# Side-chain swaps in a nanobody against phosphoribosylpyrophosphate synthetase

The target is phosphoribosylpyrophosphate synthetase from Chitinophagaceae, or possibly one domain of it: MKNYESLDNALSDLREKGYEDDFTTQTSCLYCSDLDMRLDPEDFHVDEIDRVDGNSNQGNGKMLYAISSSAGVKGTIVVDGDSAA

The starting binder is a 124-residue nanobody: DVQLVESGGGLVQPGGSLRLSCAASGRTSSIFNMGWFRQAPGKEREFIGAIHWYLGFAYYAVSEKGRFTISRDNSKNTLYLQMNSLRPEDTAVYYCAAGTNYYISKGSEDYDYWGQGTLVTVSS

Structure prediction before any mutation:
């Protein structure tokens, strides 16, 4: 797990590793709007989790997940992390 | 260095509901998955389900779908298990577990930290 000061740098690094798609959370799955693709918990693997310190005025840092599916799609998702990480 | 403390167990009537809590403390920043197991007398420890801590959604053992709900409160570092429509067969010691792996596992050996357990008794 790496610690970044900038979300843009973290996303750039993962994109260079092939994580080119963007996912978001739904109620019970991950969703990629560009591919109209839903991944249930059984259908994806978390390859890497990185911490991103937000700007000091955001209150919480972020967690960046690198996700791969059995179908070979690789992408990222950004979620809220610990406030005191 | 990670402590897990379950609470909320007790005696409940068949058909009733109970919510278990698991408070996590200590060096929790490397905990990415938390889950619930149970062990009835004379049986092996059984996986109930677990949650991707930061993603916020859970994976359940097939047999528990529909009656049990796993959730978490990030601000309190607390995992919950809501149990509805309880049956005598649900009587067991319920354990909270936390893992440093990036993935959810059904195997108890893949979880690094465990609570002491809380007893749930479902009896008329």
């Amino acid at each position: 797990m790496k610690n970044y000061e900038s979300l843009d740098n973290a996303l750039s690094d993962l994109r260079e590793k092939g994580y080119e798609d963007d996912f978001t959370t739904q109620t019970s799955c991950l969703y990629c709007s560009d591919l109209d693709m839903r991944l249930d918990p059984e259908d994806f693997h978390v390859d890497e989790i990185d911490r991103v310190d937000g700007n000091s005025n955001q209150g919480n840092g972020k967690m960046l997940y690198a996700i791969s599916s059995s179908a070979g799609v690789k992408g990222t998702i950004v979620v809220d992390g610990d406030s005191a990480a | 260095d990670v402590q897990l403390v379950e609470s909320g167990g007790g005696l409940v009537q068949p058909g009733g509901s109970l919510r278990l809590s698991c408070a996590a403390s200590g060096r929790t920043s490397s905990i990415f998955n938390m889950g619930w197991f149970r062990q009835a007398p004379g049986k092996e420890r059984e996986f109930i389900g677990a949650i991707h801590w930061y993603l916020g959604f859970a994976y359940y053992a097939v047999s528990e779908k529909g009656r049990f709900t796993i959730s978490r409160d990030n601000s309190k570092n607390t995992l919950y298990l809501q149990m509805n429509s309880l049956r005598p067969e649900d009587t067991a010691v319920y354990y909270c577990a936390a893992g440093t792996n990036y993935y959810i596992s059904k195997g108890s050996e893949d979880y690094d930290y465990w609570g002491q357990g809380t007893l749930v008794t479902v009896s008329s």

The site is built mostly from target strands, with adjoining loops and a little helix. The nanobody's CDR1 loop meets target M1, I49 and R51, CDR2 covers a largely hydrophobic surface around target F44 and Y65, and CDR3 lies along target V46 to I49. Numbering is sequential along each chain, with no antibody scheme.

Every structure and outcome here is computed rather than measured. Each trial makes one swap in the working design, the best variant so far, and is compared with it.

## Trial 1: Y102->L

Y102->L in the binder's CDR3 is predicted to disfavor binding. The tyrosine lies against target V46, D47, E48 and I49, a stretch of strand that may suit a flat ring. The leucine variant cannot be placed reliably, so Y102 stays.

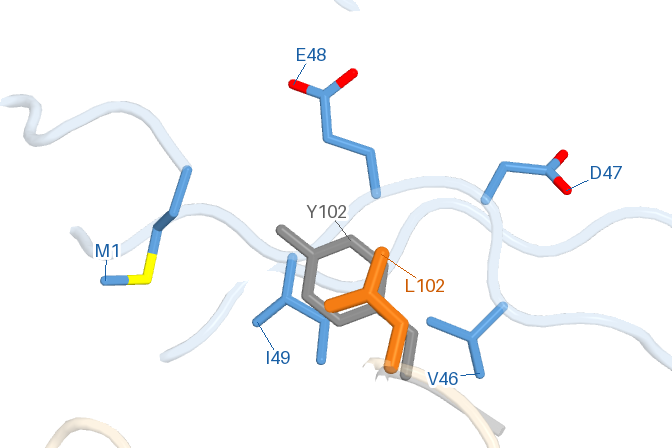
Y102->L beside target M1 and V46 to I49, with the old side chain gray, the new one orange and target residues blue. Throughout, dashed lines are the polar contacts of just the one model drawn; the text follows the consensus of the predictions, so the two can differ.

## Trial 2: L55->I

L55->I in CDR2 is strongly unfavorable for predicted binding. Leucine nestles among target F44, Y65 and I77. Isoleucine branches closer to the backbone, but without a dependable pose, the cause of the loss is unclear. L55 stays.

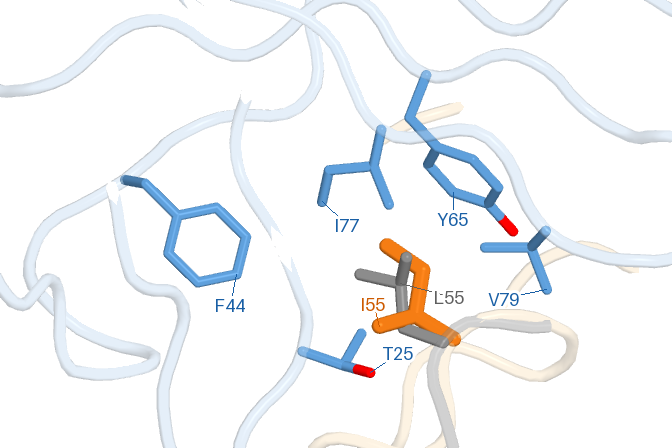
L55->I near target F44, Y65 and I77.

## Trial 3: F32->M

With F32->M in CDR1, the binder is expected to bind much less tightly. Phenylalanine rests on target M1 and I49, while the methionine variant has no trustworthy placement. A rigid ring may support this contact better than a flexible chain, and F32 is kept.

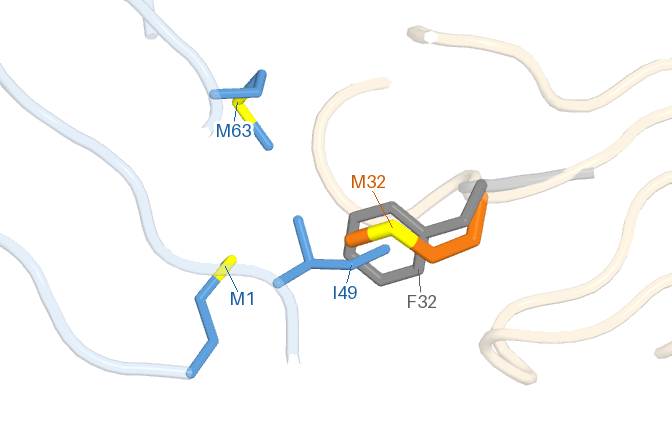
F32->M, overlaid on the earlier design's pose, near target M1, I49 and M63.

## Trial 4: Y103->N

Y103->N in CDR3 favors binding in the model. Tyrosine has no steady partner here, whereas asparagine touches target H45 and V46, hydrogen bonding to the former and to the backbone of the latter. Its short amide seems well matched to this strand. Binder L55 loses contact with target I77, but the variant becomes the working design.

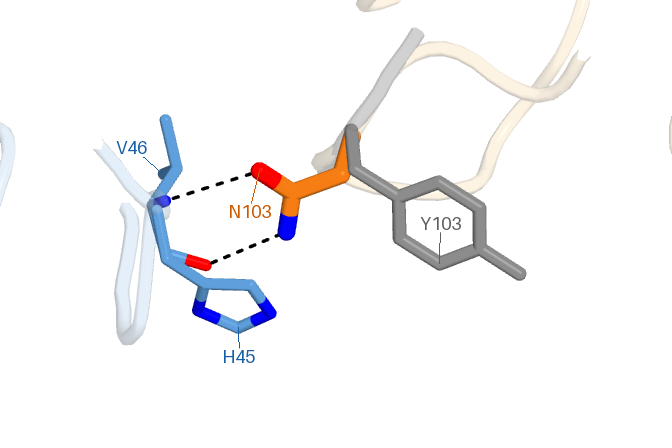
Y103->N beside target H45 and V46.

## Trial 5: Y54->I

Y54->I in CDR2 is computed to be highly unfavorable for binding. Tyrosine spans target M63, Y65 and G81, and isoleucine reaches only Y65. A new contact between binder Y59 and target P41 evidently does not compensate, and the swap is dropped.

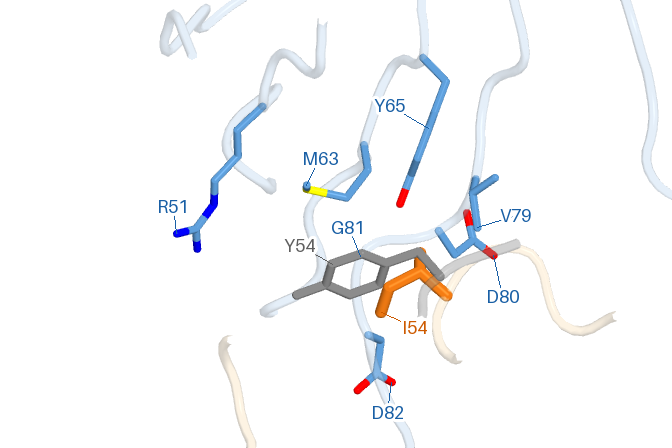
Y54->I among target M63, Y65, G81 and D82.

## Trial 6: Y102->R

With Y102->R, the binder is predicted to hold the target far less tightly. Tyrosine covers target V46, E48 and I49. Arginine might look like a partner for the acidic residues on this strand, but no reliable pose emerges to support that pairing. Y102 remains.

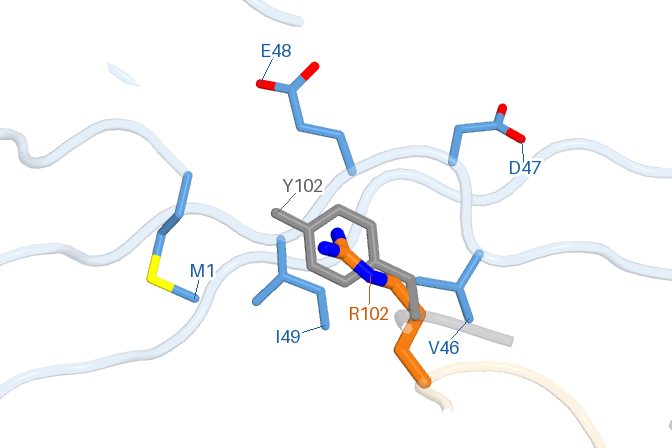
Y102->R beside target V46, D47, E48 and I49.

## Trial 7: Y54->T

Y54->T in CDR2 disfavors modelled binding. Threonine makes a hydrogen bond to target Y65 but gives up the ring's packing against target M63, Y65 and G81. That appears to be a poor exchange in this design, which keeps Y54.

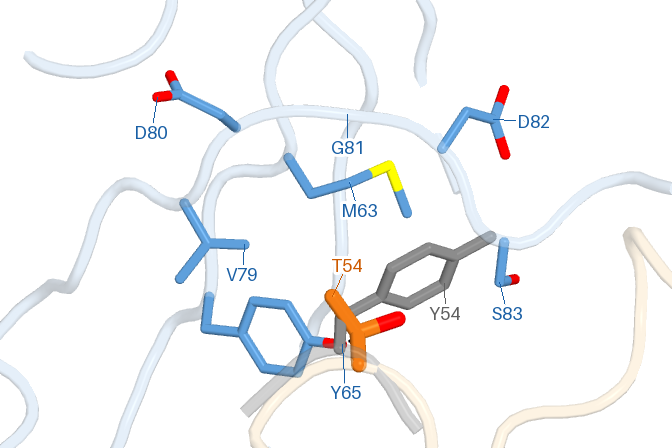
Y54->T near target M63, Y65 and G81.

## Trial 8: Y102->N

Y102->N is very unfavorable for predicted binding. It removes the ring that lies over target V46, E48 and I49, and the variant's placement is uncertain. With aliphatic, charged and polar replacements all falling short, the broad ring itself probably matters, and it stays.

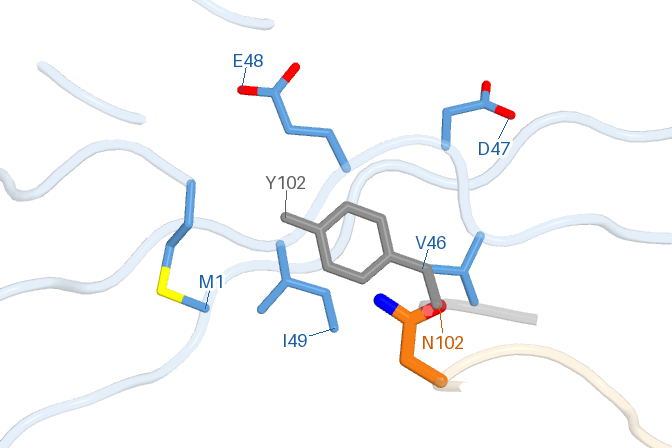
Y102->N along target V46 to I49.

## Trial 9: N103->M

With N103->M, the binder is expected to bind about as tightly. Methionine still touches target H45 and V46, without the hydrogen bonds. Meanwhile, binder L55 gains target T25 and I77, and binder F57 trades target T25 for P41. Packing may offset the lost bonds, but with no clear gain, N103 stays.

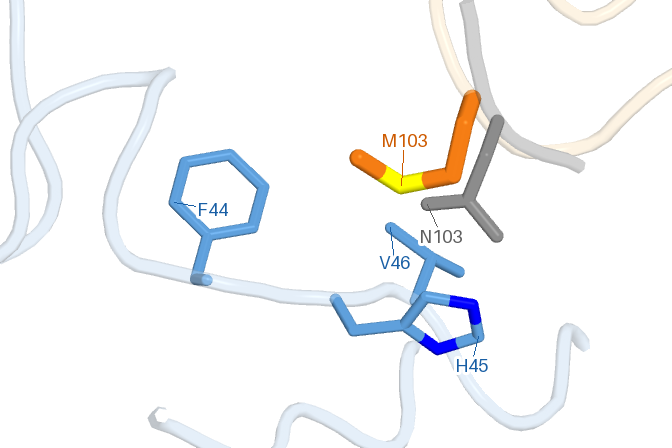
N103->M beside target F44, H45 and V46.

## Trial 10: F57->V

F57->V in CDR2 is predicted to favor binding. Phenylalanine contacts target T25, S28, C29, L30 and F44, while the smaller valine meets C29, P41 and F44.

Its neighbors gain ground: binder L55 now reaches target T25 and I77, and binder Y59 reaches target P41. Removing the bulky ring may let the whole loop settle better. V57 joins N103 in the working design.

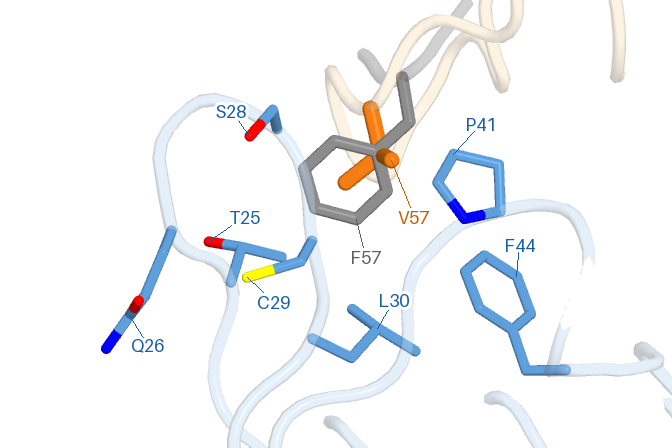
F57->V among target T25, S28, C29, L30, P41 and F44.

## Trial 11: Y54->W

Y54->W is neutral for computed binding. In this working design, tyrosine lies against target M63, Y65, G81 and D82 and hydrogen bonds to D82. Tryptophan covers the same residues without that bond, suggesting it is dispensable. Y54 is retained.

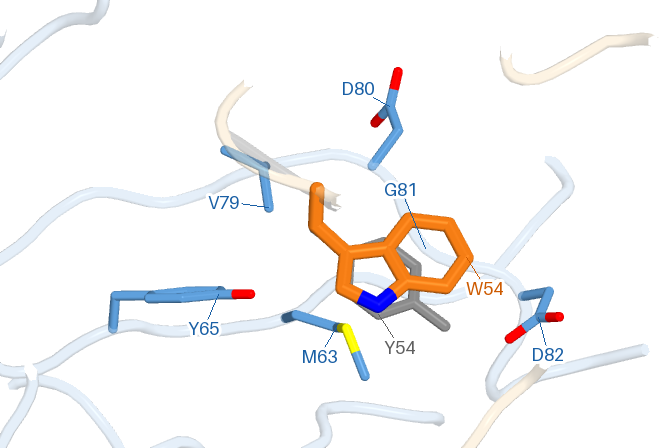
Y54->W near target M63, Y65, G81 and D82.

## Trial 12: S29->R

With S29->R in CDR1, the modelled binder holds on about as tightly. The backbone hydrogen bond to target R51 survives, and arginine adds packing against target R51 and A85. It also brings two positive charges together, which may cancel the benefit. S29 stays.

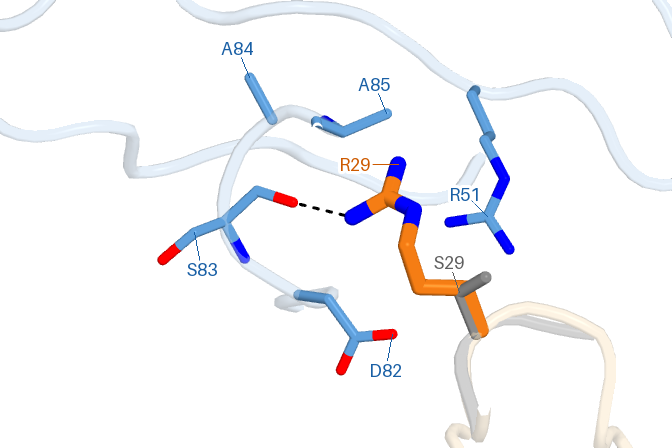
S29->R beside target R51 and A85.

## Trial 13: L55->V

L55->V in CDR2 has little influence on predicted binding and is not adopted. Leucine touches target T25, F44, Y65 and I77, while valine keeps only Y65. The contacts do not explain why valine is tolerated when isoleucine is so costly, though the two are tested in different working designs.

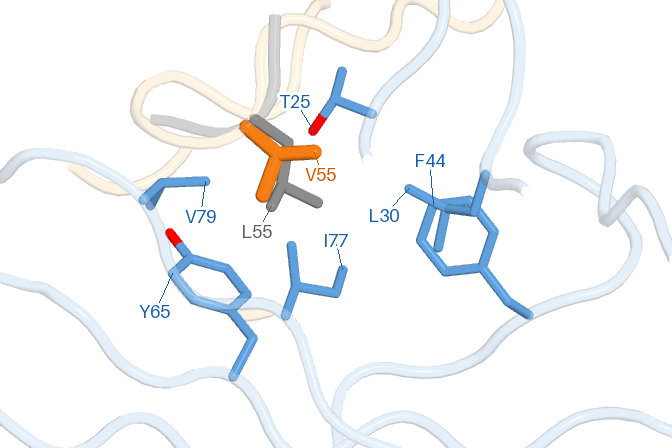
L55->V near target T25, F44, Y65 and I77.

## Trial 14: Y54->L

Y54->L is predicted to be neutral for binding. Leucine keeps target M63 and Y65 and picks up V79, losing G81 and D82 along with the hydrogen bond. The new hydrophobic contact may make up the difference. The working design is unchanged.

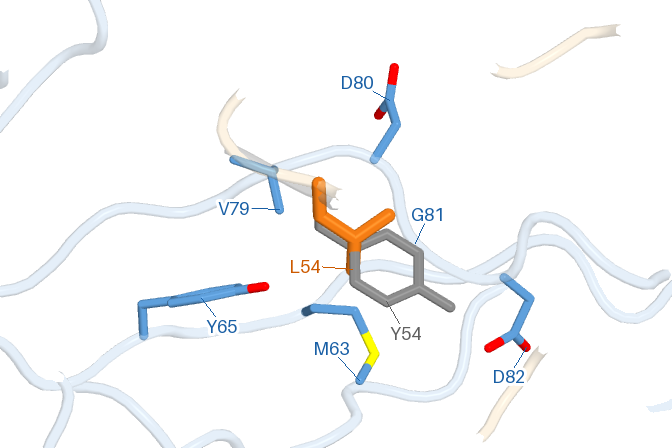
Y54->L among target M63, Y65, V79 and D82.

## Trial 15: L55->Y

With L55->Y, the binder is computed to bind far less tightly. The space leucine occupies among target T25, F44, Y65 and I77 may not accept a large ring with a polar tip, although there is no credible pose to confirm this. L55 stays.

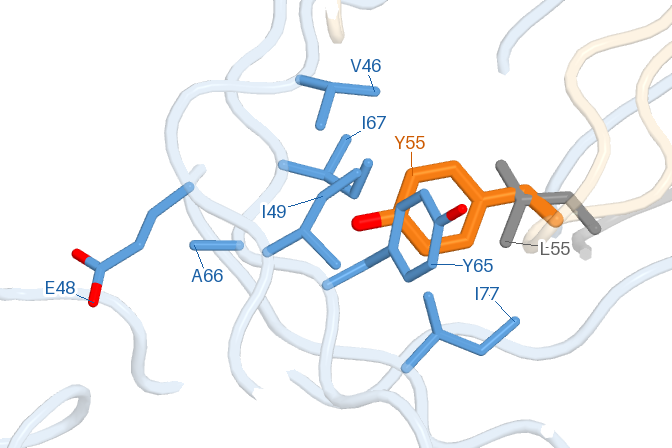
L55->Y, overlaid on the earlier design's pose, with target V46, I49, Y65 and I77.

## Trial 16: Y54->D

Y54->D in CDR2 leaves expected binding about the same and is not carried forward. Aspartate gives up target M63, G81 and D82, but touches target Y65 and V79 and hydrogen bonds to Y65.

A ring therefore seems optional here. The costly replacements, isoleucine and threonine, both branch next to the backbone, which may fit poorly. However, both are tested alongside binder F57, so the surrounding loop could also be responsible.

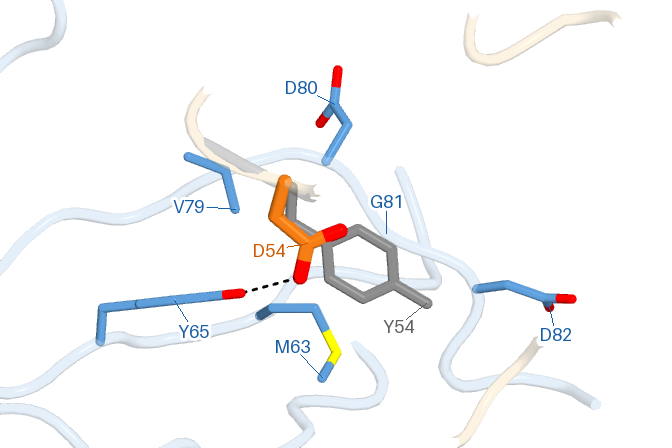
Y54->D near target Y65, V79 and D82.

## Trial 17: G56->L

G56->L in CDR2 is neutral for modelled binding. Glycine and leucine both only graze target T27, so the added side chain seems to have little to hold. Binder L55 loses target T25, and G56 is kept.

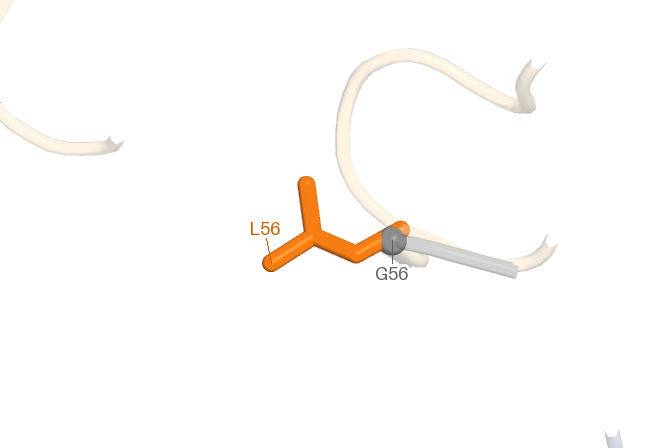
G56->L, with no target residue close enough to be drawn.

## Trial 18: F32->R

With F32->R, the binder is predicted to bind less tightly. Arginine preserves the contact with target I49 but loses target M1. A charged, flexible chain is probably a poorer match for these hydrophobic side chains, and F32 remains.

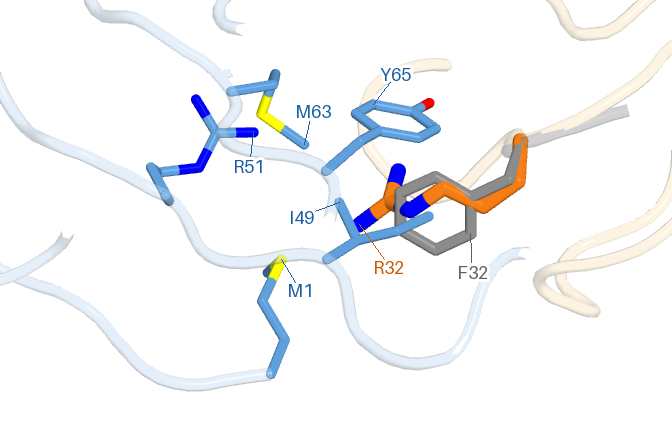
F32->R near target M1, I49 and R51.

## Trial 19: V57->L

V57->L in CDR2 favors predicted binding. Leucine keeps target C29 and F44, lets go of P41, and recovers S28 and L30, which phenylalanine also reaches. It plausibly offers more reach than valine without the ring's bulk. Binder L55 loses target T25, but the swap is kept.

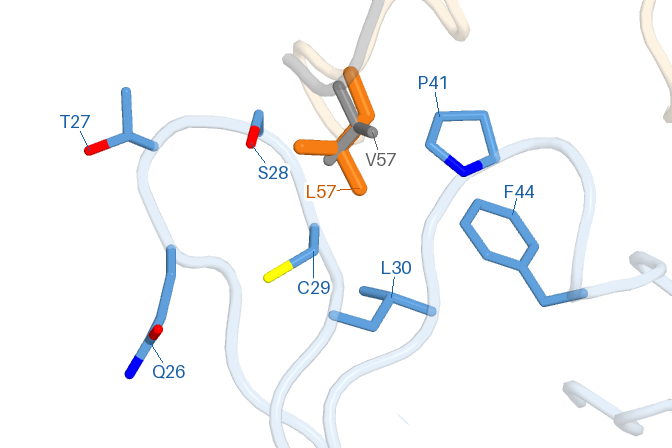
V57->L among target S28, C29, L30, P41 and F44.

## The design with Y103->N and F57->L

The best design overall differs from the start by Y103->N and F57->L, the latter by way of valine. It ranks far above the start in predicted binding, and its interface is modelled with confidence.

Its sequence is: DVQLVESGGGLVQPGGSLRLSCAASGRTSSIFNMGWFRQAPGKEREFIGAIHWYLGLAYYAVSEKGRFTISRDNSKNTLYLQMNSLRPEDTAVYYCAAGTNYNISKGSEDYDYWGQGTLVTVSS

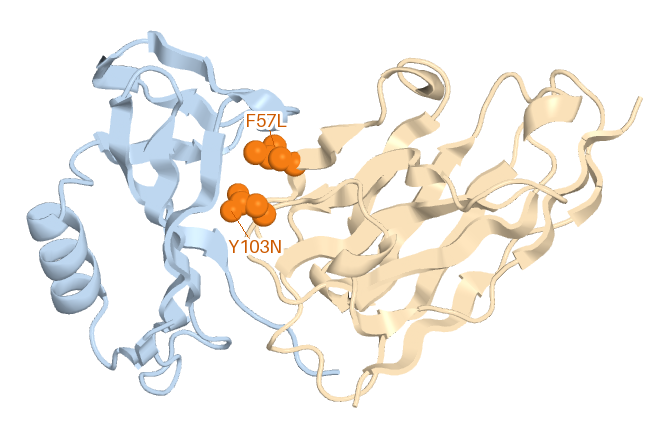
The whole final complex, with the target pale blue, the binder pale orange and the changed side chains, L57 and N103, as orange spheres.

## What this target wants from a binder

The predictions favor aromatic rings at binder positions 32 and 102, both touching target I49. Every replacement tried there is costly, though none is aromatic. At binder 103, they favor a side chain that engages target H45 and V46: asparagine does so with hydrogen bonds, and methionine does about as well without them.

In CDR2, the hydrophobic surface around target F44 prefers leucine at binder 57, then valine, then phenylalanine. Binder 55 suits leucine or valine against target Y65, while isoleucine and tyrosine are best avoided. Binder 54 accepts tyrosine, tryptophan, leucine or aspartate, but isoleucine and threonine fare poorly where tested.

Extra bulk at the rim, whether arginine at binder 29 or leucine at 56, brings no predicted gain. Across this site, the models appear to favor a well-fitting side chain over one that simply touches more of the target.